An antibody Fv against the BH3262 protein

The surface this antibody covers on BH3262, a protein from Halalkalibacterium halodurans, is mostly helical, with exposed leucines set among charged side chains, many of them acidic. All structures and binding changes here are a computational model's predictions, not observations.

Target sequence: MLNNTHKLGLLKDLLQGQDADQYMTLDQARQIDELTLAMMNDPNLSADVQATLESIQSKLEHNTSPFLASDVEQWLSELDHQ

Starting design: VH: EVQLVESGGGLVQPKGSLKLSCAASGFTFSDYEMNWVRQAPGKGLEWVARIVIYRGSVATYYADSVKDRFTISRDDSQSMLYLQMNNLKTEDTAMYYCVRYLNYLGDEDDEDQGEYWGQGTLVTVSA VL: DIQMTQSTSSLSASLGDRVTISCRASQDILRLLNWYQQKPDGTVKVLIYYTSVLDSGVPSRFSGSGSGTDYSLTISNLEQEDIATYFCQQWKSPFLTFGGGTKLEIK

The two are predicted to dock like this:
């Protein structure tokens, strides 16, 4: 079972891979969505990580188009400070 | 207790057809992607087909070796997974497994994340 | 298609040995890789997921590592029950390809 540290590493890997591919399949969208939802259930989540996860979720809820590279760069920077 | 029970294997001639079934129990079947994996005698494992459901959409994926000949499908109301195999070839001879892969993406507290394999059903394709 | 290669198809080792089984991907798989054990009776179980995370109940003598295209499974202090065939599988792609397998025997 992945702990939250592993999930954070996995989320970063998925975001980097999606940005490099510049394409979002249904499976990729599902993976990112389910992973972020699972991480958001952690009661010890820092406010900064919570805000980043909510931003990712918001962009997924509006479409399944590839994320903007600027969004990915910002999210990865925010997640790295944790 | 999670159980996966395959059926429908048997002896079939080349270019023939066969439909495999997998009866699932002990978990909420509609929440999980499902897979078929096969193993030819004396050979390694080969992933065959995958069916994923997300937000009411369905995606299916196939190994190149079976694409356009095999069709994975499911009936969530009966907790059944299927594999329709058409235009069978001798290289399709294998034990076929119904697999629920480990769910890495769920809640840390969700104990129903385990991986399960059925006992398999043998398909033999020979002239 | 992502091809997974286990260059060693069979391996012999003595009880108590440390063995390493290698797996190479045809492209970067972002550590999205599992290791499976198939016992001689044919039963299959996952040992390690996401490169290095042990599944519940797997002995700590199993470990995994790697990044990019190169991954390995290490078994320290080899025991009789470790006689099995070991497969890597990538899940970076929706097409979940396995490696060819490495059969481990005790000499």
């Amino acid at each position: 079972m992945l702990n939250n540290t592993h999930k954070l590493g996995l989320l970063k890997d998925l975001l980097q891979g999606q940005d490099a591919d510049q394409y979002m399949t249904l499976d990729q969208a599902r993976q990112i969505d389910e992973l972020t939802l699972a991480m958001m259930n952690d009661p010890n989540l820092s406010a900064d990580v919570q805000a980043t996860l909510e931003s990712i979720q918001s962009k997924l809820e509006h479409n399944t188009s590839p994320f903007l590279a600027s969004d990915v760069e910002q999210w990865l920077s925010e997640l790295d400070h944790q | 207790e999670v159980q996966l029970v395959e059926s429908g294997g048997g002896l079939v001639q080349p270019k023939g057809s066969l439909k495999l079934s997998c009866a699932a129990s002990g978990f909420t079947f509609s929440d999980y992607e499902m897979n078929w994996v096969r193993q030819a005698p004396g050979k390694g494992l080969e992933w065959v087909a995958r069916i994923v459901i997300y937000r009411g959409s369905v995606a299916t994926y196939y190994a190149d070796s079976v694409k356009d000949r095999f069709t994975i499908s499911r009936d969530d109301s009966q907790s059944m997974l299927y594999l329709q195999m058409n235009n069978l070839k001798t290289e399709d001879t294998a034990m076929y497994y119904c697999v629920r892969y480990l769910n890495y993406l769920g809640d840390e507290d969700d104990e129903d994340q385990g991986e399960y394999w059925g006992q398999g059903t043998l398909v033999t394709v020979s002239a | 298609d992502i091809q997974m290669t286990q260059s060693t198809s069979s391996l012999s080792a003595s009880l108590g040995d440390r063995v390493t089984i290698s797996c190479r991907a045809s492209q970067d798989i972002l550590r999205l890789l599992n290791w499976y054990q198939q016992k001689p009776d044919g039963t299959v179980k996952v040992l390690i997921y996401y490169t290095s995370v042990l599944d519940s109940g797997v002995p700590s003598r199993f470990s995994g590592s790697g990044s990019g295209t190169d991954y390995s499974l290490t078994i320290s202090n080899l025991e009789q029950e470790d006689i099995a065939t070991y497969f890597c599988q990538q899940w970076k792609s929706p097409f979940l390809t396995f490696g060819g397998g490495t059969k481990l025997e005790i000499k």

Numbering runs sequentially along each chain, not by an antibody scheme. Binder residues are marked heavy or light, and all others are the target's. At the start, heavy CDR-H2 lies over Leu26 to Asp33, CDR-H3 reaches Leu2, Lys7 and Leu35, and the light chain covers Leu10 and Asp13. Each mutant is made from the running best and compared with it.

We begin with heavy S57R in CDR-H2, which leaves predicted binding about the same. The serine only grazes Leu26, while arginine lies against it and hydrogen bonds to Thr64. Elsewhere, heavy Asp107 loses its bond to Asn41. The starting design stays.

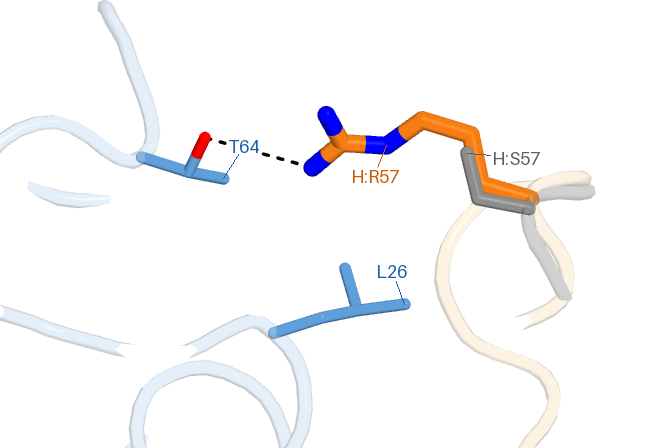
Heavy S57R near Leu26 and Thr64, with the old side chain gray, the new one orange and target residues blue. The close-ups each come from a single predicted structure, whose polar contacts are dashed; the discussion ignores those that don't recur across predictions.

The mutant pairing heavy R50N with heavy Y54W, both in CDR-H2, is predicted to bind better. Heavy Arg50 forms a salt bridge with Asp27 but sits near the like charge of Arg30; asparagine makes no lasting contact. Tryptophan keeps the tyrosine's packing on Leu26, Ala29, Arg30 and Asp33 and its hydrogen bond to Asp33, and also reaches Leu60. Both edits enter the running best.

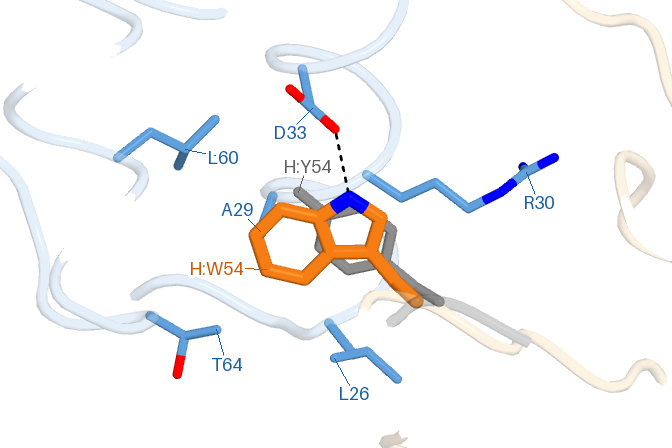
Heavy Y54W among Leu26, Ala29, Arg30, Asp33 and Leu60.

With heavy W54Y, predicted binding is worse. Tyrosine still bonds to Asp33 but falls short of Leu60, and heavy Tyr104 loses its hold on Lys7, Gln31 and Glu34. This reversal isolates the tryptophan's contribution, which probably comes from its broader ring covering more nonpolar surface. Heavy Trp54 stays.

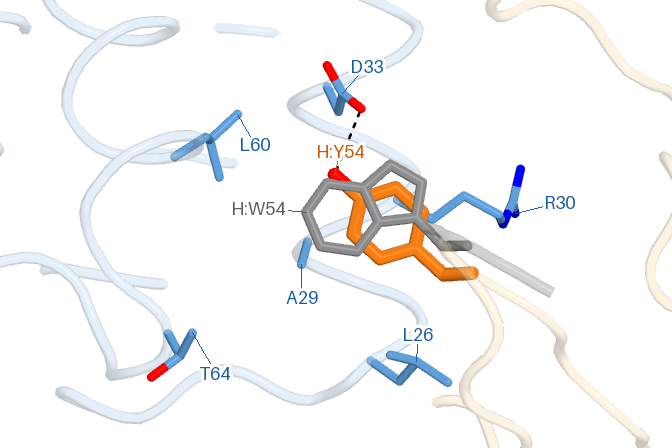
Heavy W54Y with Leu26, Ala29, Arg30, Asp33 and Leu60.

Heavy W54D is predicted to bind far worse. The model cannot place this mutant reliably, so there are no new contacts to read. Plausibly, aspartate is too small to cover the leucines and is repelled by Asp33.

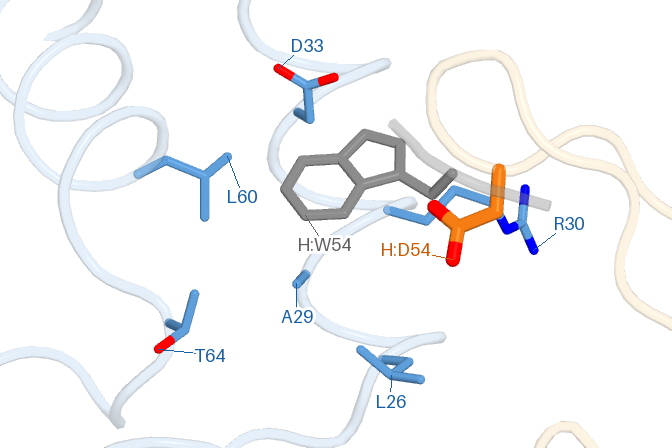
Heavy W54D with Leu26, Arg30, Asp33 and Leu60.

Combining heavy Y104F in CDR-H3 with light L32Y in CDR-L1 gives worse predicted binding. Phenylalanine retains the tyrosine's contacts and adds Leu2. Light Tyr32 keeps the leucine's packing on Leu14, adds Leu10 and Asp13, and bonds to the target backbone. However, light Lys92 loses its salt bridge with Asp21. Added contacts need not mean improvement, and we cannot assign the loss to either edit.

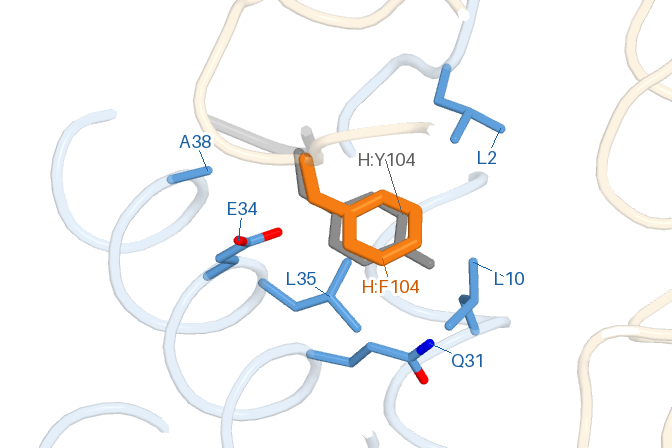
Heavy Y104F with Leu2, Leu10, Gln31, Glu34 and Leu35.

Heavy W54D together with heavy R55H is predicted to bind far worse. The tryptophan's packing disappears, along with the arginine's salt bridge to Asp33 and hydrogen bond to the Leu60 backbone. The binder takes a different pose, with aspartate brushing Leu2 and Thr5, and histidine brushing Asp80 and Gln82. Since W54D is so damaging alone, we learn little about histidine.

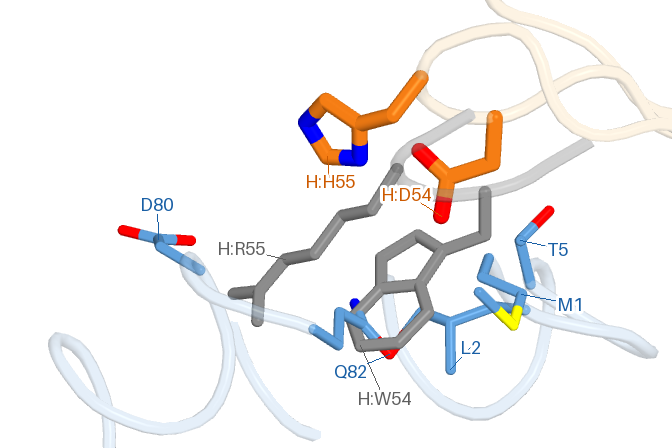
Heavy W54D and R55H near Leu2, Thr5, Asp80 and Gln82, with the old binder laid onto the new pose.

For heavy D109E in CDR-H3, the prediction is essentially unchanged. Neither acid holds a contact with the target, so an extra methylene presumably matters little. The running best stays as it is.

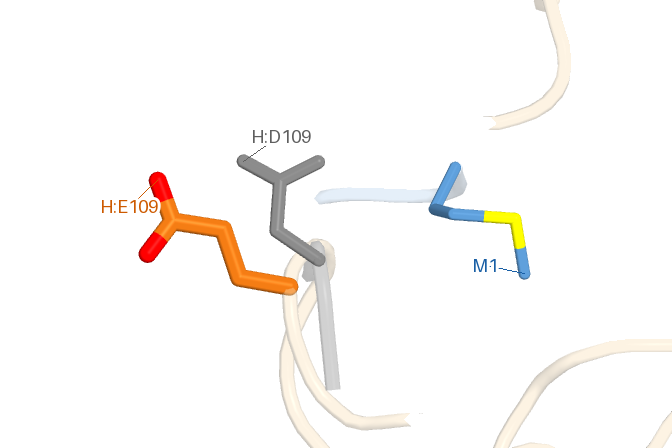
Heavy D109E with the target's Met1.

The next mutant, heavy I53M in CDR-H2 with light Y50F in CDR-L2, is predicted to bind far worse. Isoleucine and methionine both merely skim Arg30. Light Tyr50 hydrogen bonds to Asp13 and the backbone of Gly9 and Leu10, whereas phenylalanine only packs, against Leu2, His6 and Leu10. The missing hydroxyl is the likely cause, though it is not tested alone.

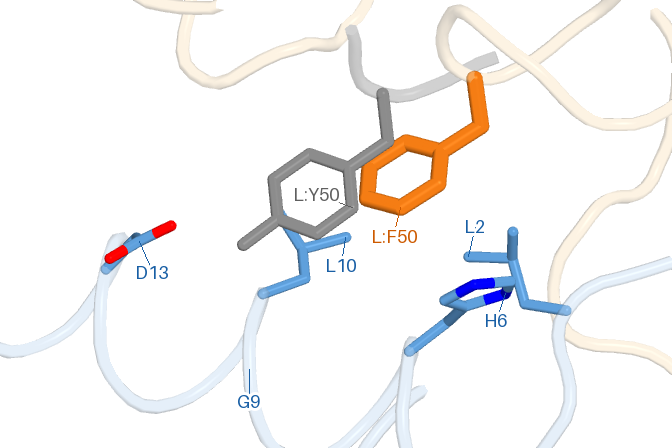
Light Y50F with Leu2, His6, Gly9, Leu10 and Asp13.

Predicted binding is also far worse for heavy N103T in CDR-H3 with light Y50V. Threonine gains a hydrogen bond to Glu34, which asparagine hardly reaches. Valine, lacking both ring and hydroxyl, keeps only the contact with Leu2. Both substitutions at light 50 remove the same hydrogen bonds, which strengthens the case for tyrosine.

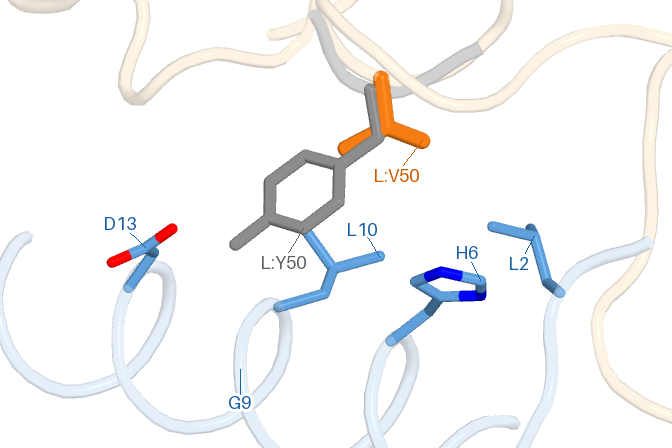
Light Y50V with Leu2, Gly9, Leu10 and Asp13.

Heavy Y104E with light P94R in CDR-L3 is predicted to bind worse. The tyrosine lies against Leu10, Gln31, Glu34 and Leu35, and its backbone bonds to Lys7 and Glu34. Glutamate leaves this site for Met1 and Leu2, perhaps because its charge suits neither the leucines nor Glu34. Arginine packs against Thr25 and Asp27, improving on the proline's faint contact with Asp27, but the pair is discarded.

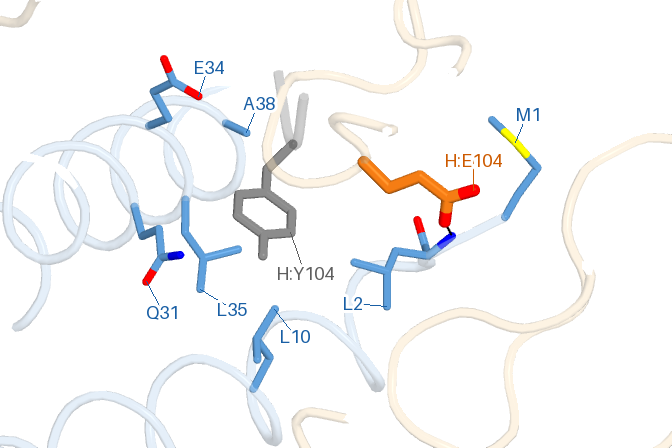
Heavy Y104E with Met1, Leu2, Leu10, Gln31, Glu34 and Leu35.

On its own, heavy R55Y is predicted to bind worse. Tyrosine hydrogen bonds to Asp33 and His62, but gives up the salt bridge and the bond to the Leu60 backbone. Heavy Tyr104 loses contacts too. A positive charge seems a better partner for Asp33 than a neutral hydroxyl.

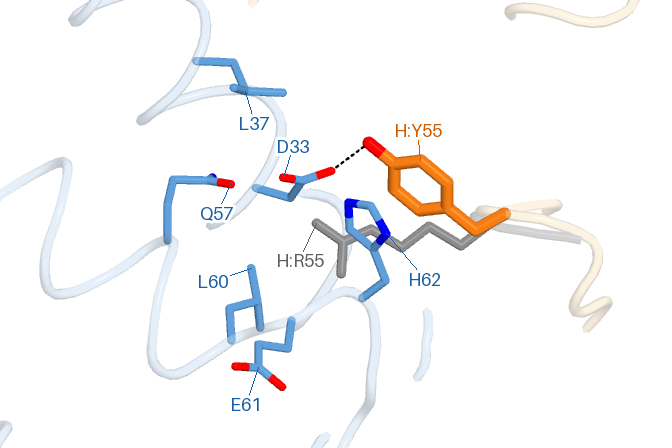
Heavy R55Y with Asp33, Leu60 and His62.

When heavy A59L in CDR-H2 joins light R31Y in CDR-L1, the mutant is predicted to bind far worse. Alanine rests on Leu26, but leucine only grazes Arg30, and heavy Val52 and Trp54 also come off Leu26, suggesting crowding. On the light chain, a salt bridge with Asp13 becomes simple packing. Either edit could be responsible.

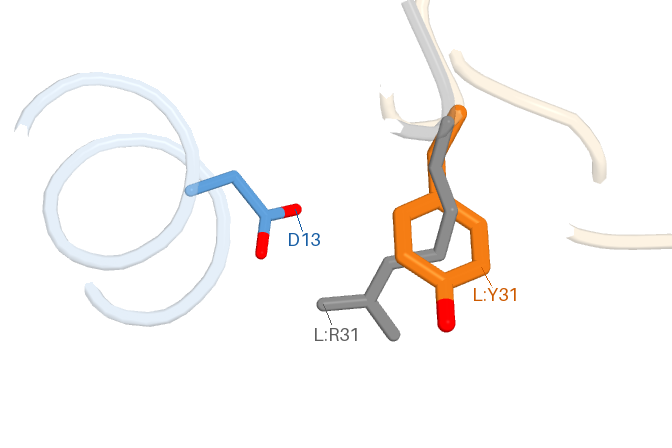
Light R31Y beside Asp13.

Heavy Y32L in CDR-H1 makes predicted binding worse. The tyrosine has only a faint contact with Arg30 and leucine has no steady one, which explains little. Heavy Tyr104 loses its backbone bonds to Lys7 and Glu34, so the ring may help support CDR-H3.

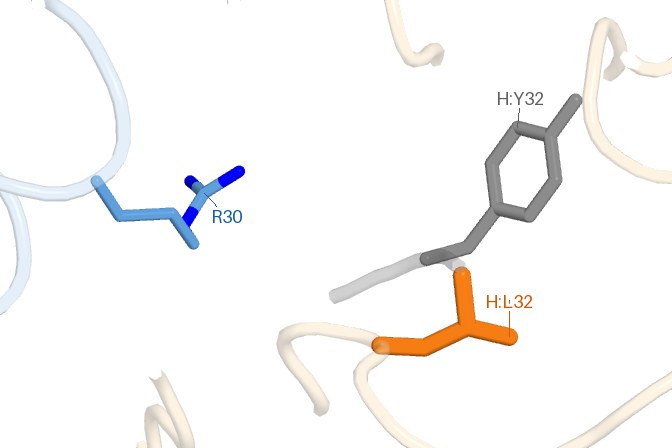
Heavy Y32L near Arg30.

Heavy Y104L is predicted to bind better. Leucine preserves the backbone bonds to Lys7 and Glu34 and the packing on Leu10, Gln31 and Leu35, while dropping the packing on Glu34. The backbone of heavy Ile53 also gains a bond to Arg30. A compact aliphatic side chain may fit between the target's leucines more easily than a ring, though the contacts do not settle this. The edit joins the running best.

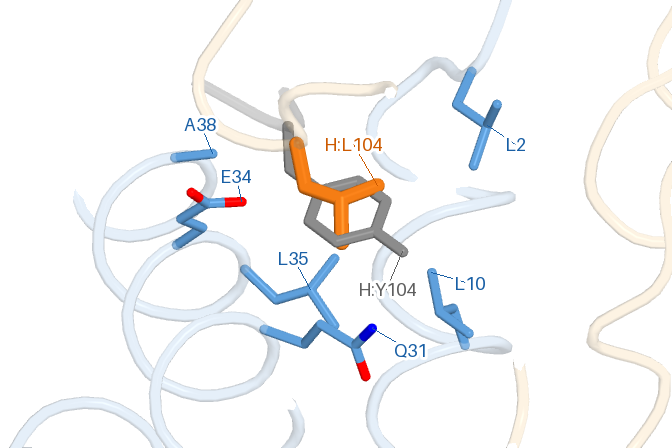
Heavy Y104L among Leu10, Gln31, Glu34 and Leu35.

Now heavy S57R with light L30F in CDR-L1 gives better predicted binding. Arginine packs on Leu26, as serine does in this background. Light Leu30 scarcely reaches Asp13 and Gly17, whereas phenylalanine lies across Gln16, Gly17 and Ala20, where small side chains leave room for a ring. Heavy Glu33 gains a salt bridge with Arg30, and heavy Ile53 loses its bond there. S57R alone was neutral, which points toward phenylalanine, but that comparison used a different background. Both edits are carried forward.

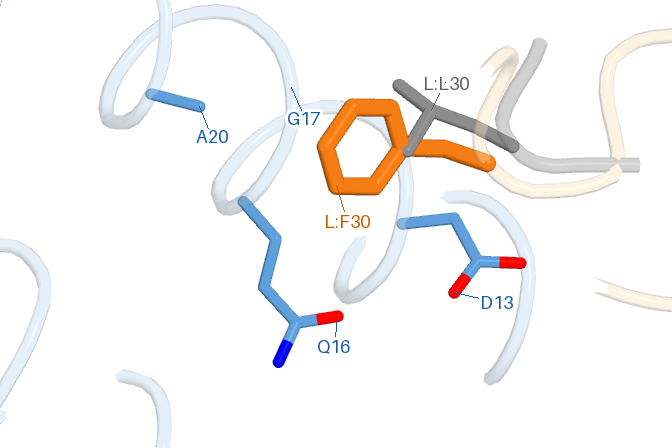
Light L30F with Asp13, Gln16, Gly17 and Ala20.

Heavy I53L is predicted to bind about as well as the running best. Isoleucine just brushes Arg30, while leucine's backbone hydrogen bonds to it. That bond apparently adds little, and the edit is not kept.

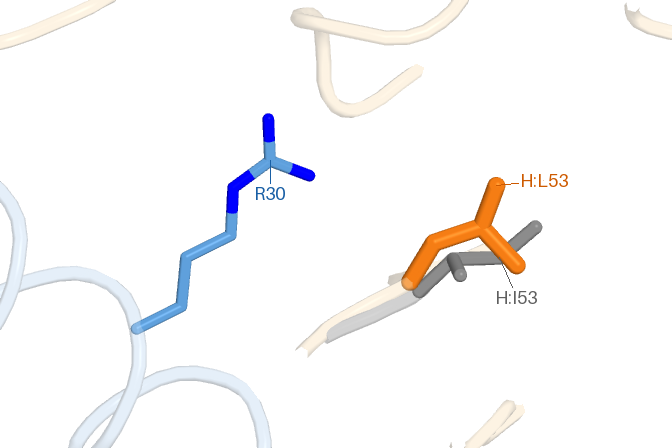
Heavy I53L beside Arg30.

Heavy R55W with light R31E is predicted to bind worse. Tryptophan hydrogen bonds to Asp33 and touches His62 but cannot form the arginine's salt bridge. Glutamate replaces the salt bridge to Asp13 with a like charge, and heavy Leu104 loses contact with Lys7, Leu10 and Gln31. Both edits remove a positive partner from a target aspartate, so both may contribute.

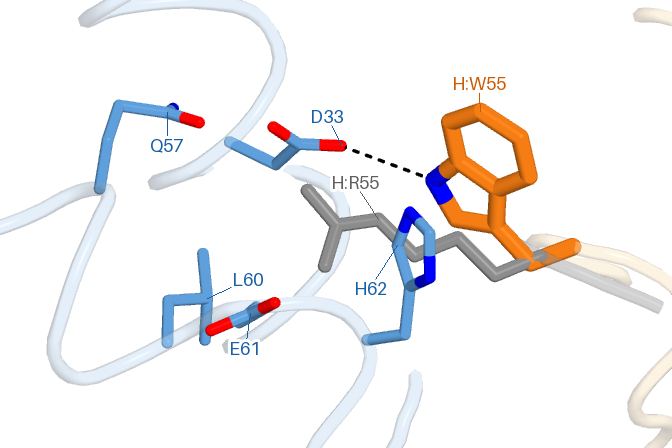
Heavy R55W with Asp33, Leu60 and His62.

The overall best carries heavy R50N, Y54W, S57R and Y104L with light L30F. It is predicted to bind far better than the starting design, with a confidently modelled interface.

Final design: VH: EVQLVESGGGLVQPKGSLKLSCAASGFTFSDYEMNWVRQAPGKGLEWVANIVIWRGRVATYYADSVKDRFTISRDDSQSMLYLQMNNLKTEDTAMYYCVRYLNLLGDEDDEDQGEYWGQGTLVTVSA VL: DIQMTQSTSSLSASLGDRVTISCRASQDIFRLLNWYQQKPDGTVKVLIYYTSVLDSGVPSRFSGSGSGTDYSLTISNLEQEDIATYFCQQWKSPFLTFGGGTKLEIK

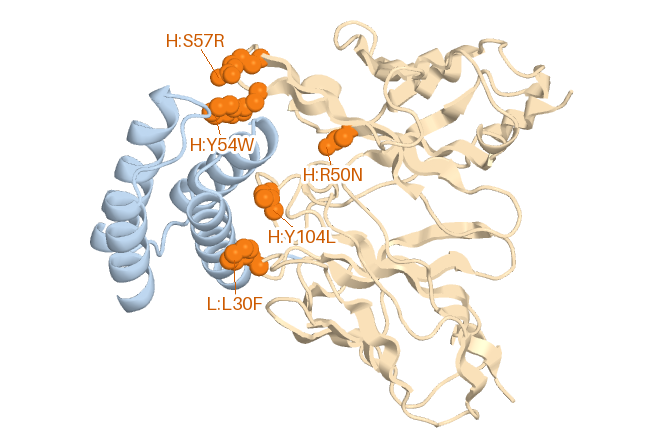
The whole final complex, with the target pale blue, the binder pale orange and side chains that differ from the start as orange spheres.

What does this target want from a binder? The predictions favor nonpolar cover for its leucines: tryptophan at heavy 54, spanning Leu26 to Leu60, and leucine at heavy 104, against Leu10 and Leu35. They favor arginine at heavy 55 opposite Asp33. Evidence from paired edits also supports arginine at light 31 opposite Asp13, tyrosine at light 50 with its hydroxyl bonding to the target helix, and phenylalanine at light 30 over Gly17 and Ala20.

The predictions argue against aspartate at heavy 54 and against trading heavy Tyr32 for leucine, slight as its direct contact is. Less certainly, they discourage acids at heavy 104 and light 31, and extra bulk at heavy 59.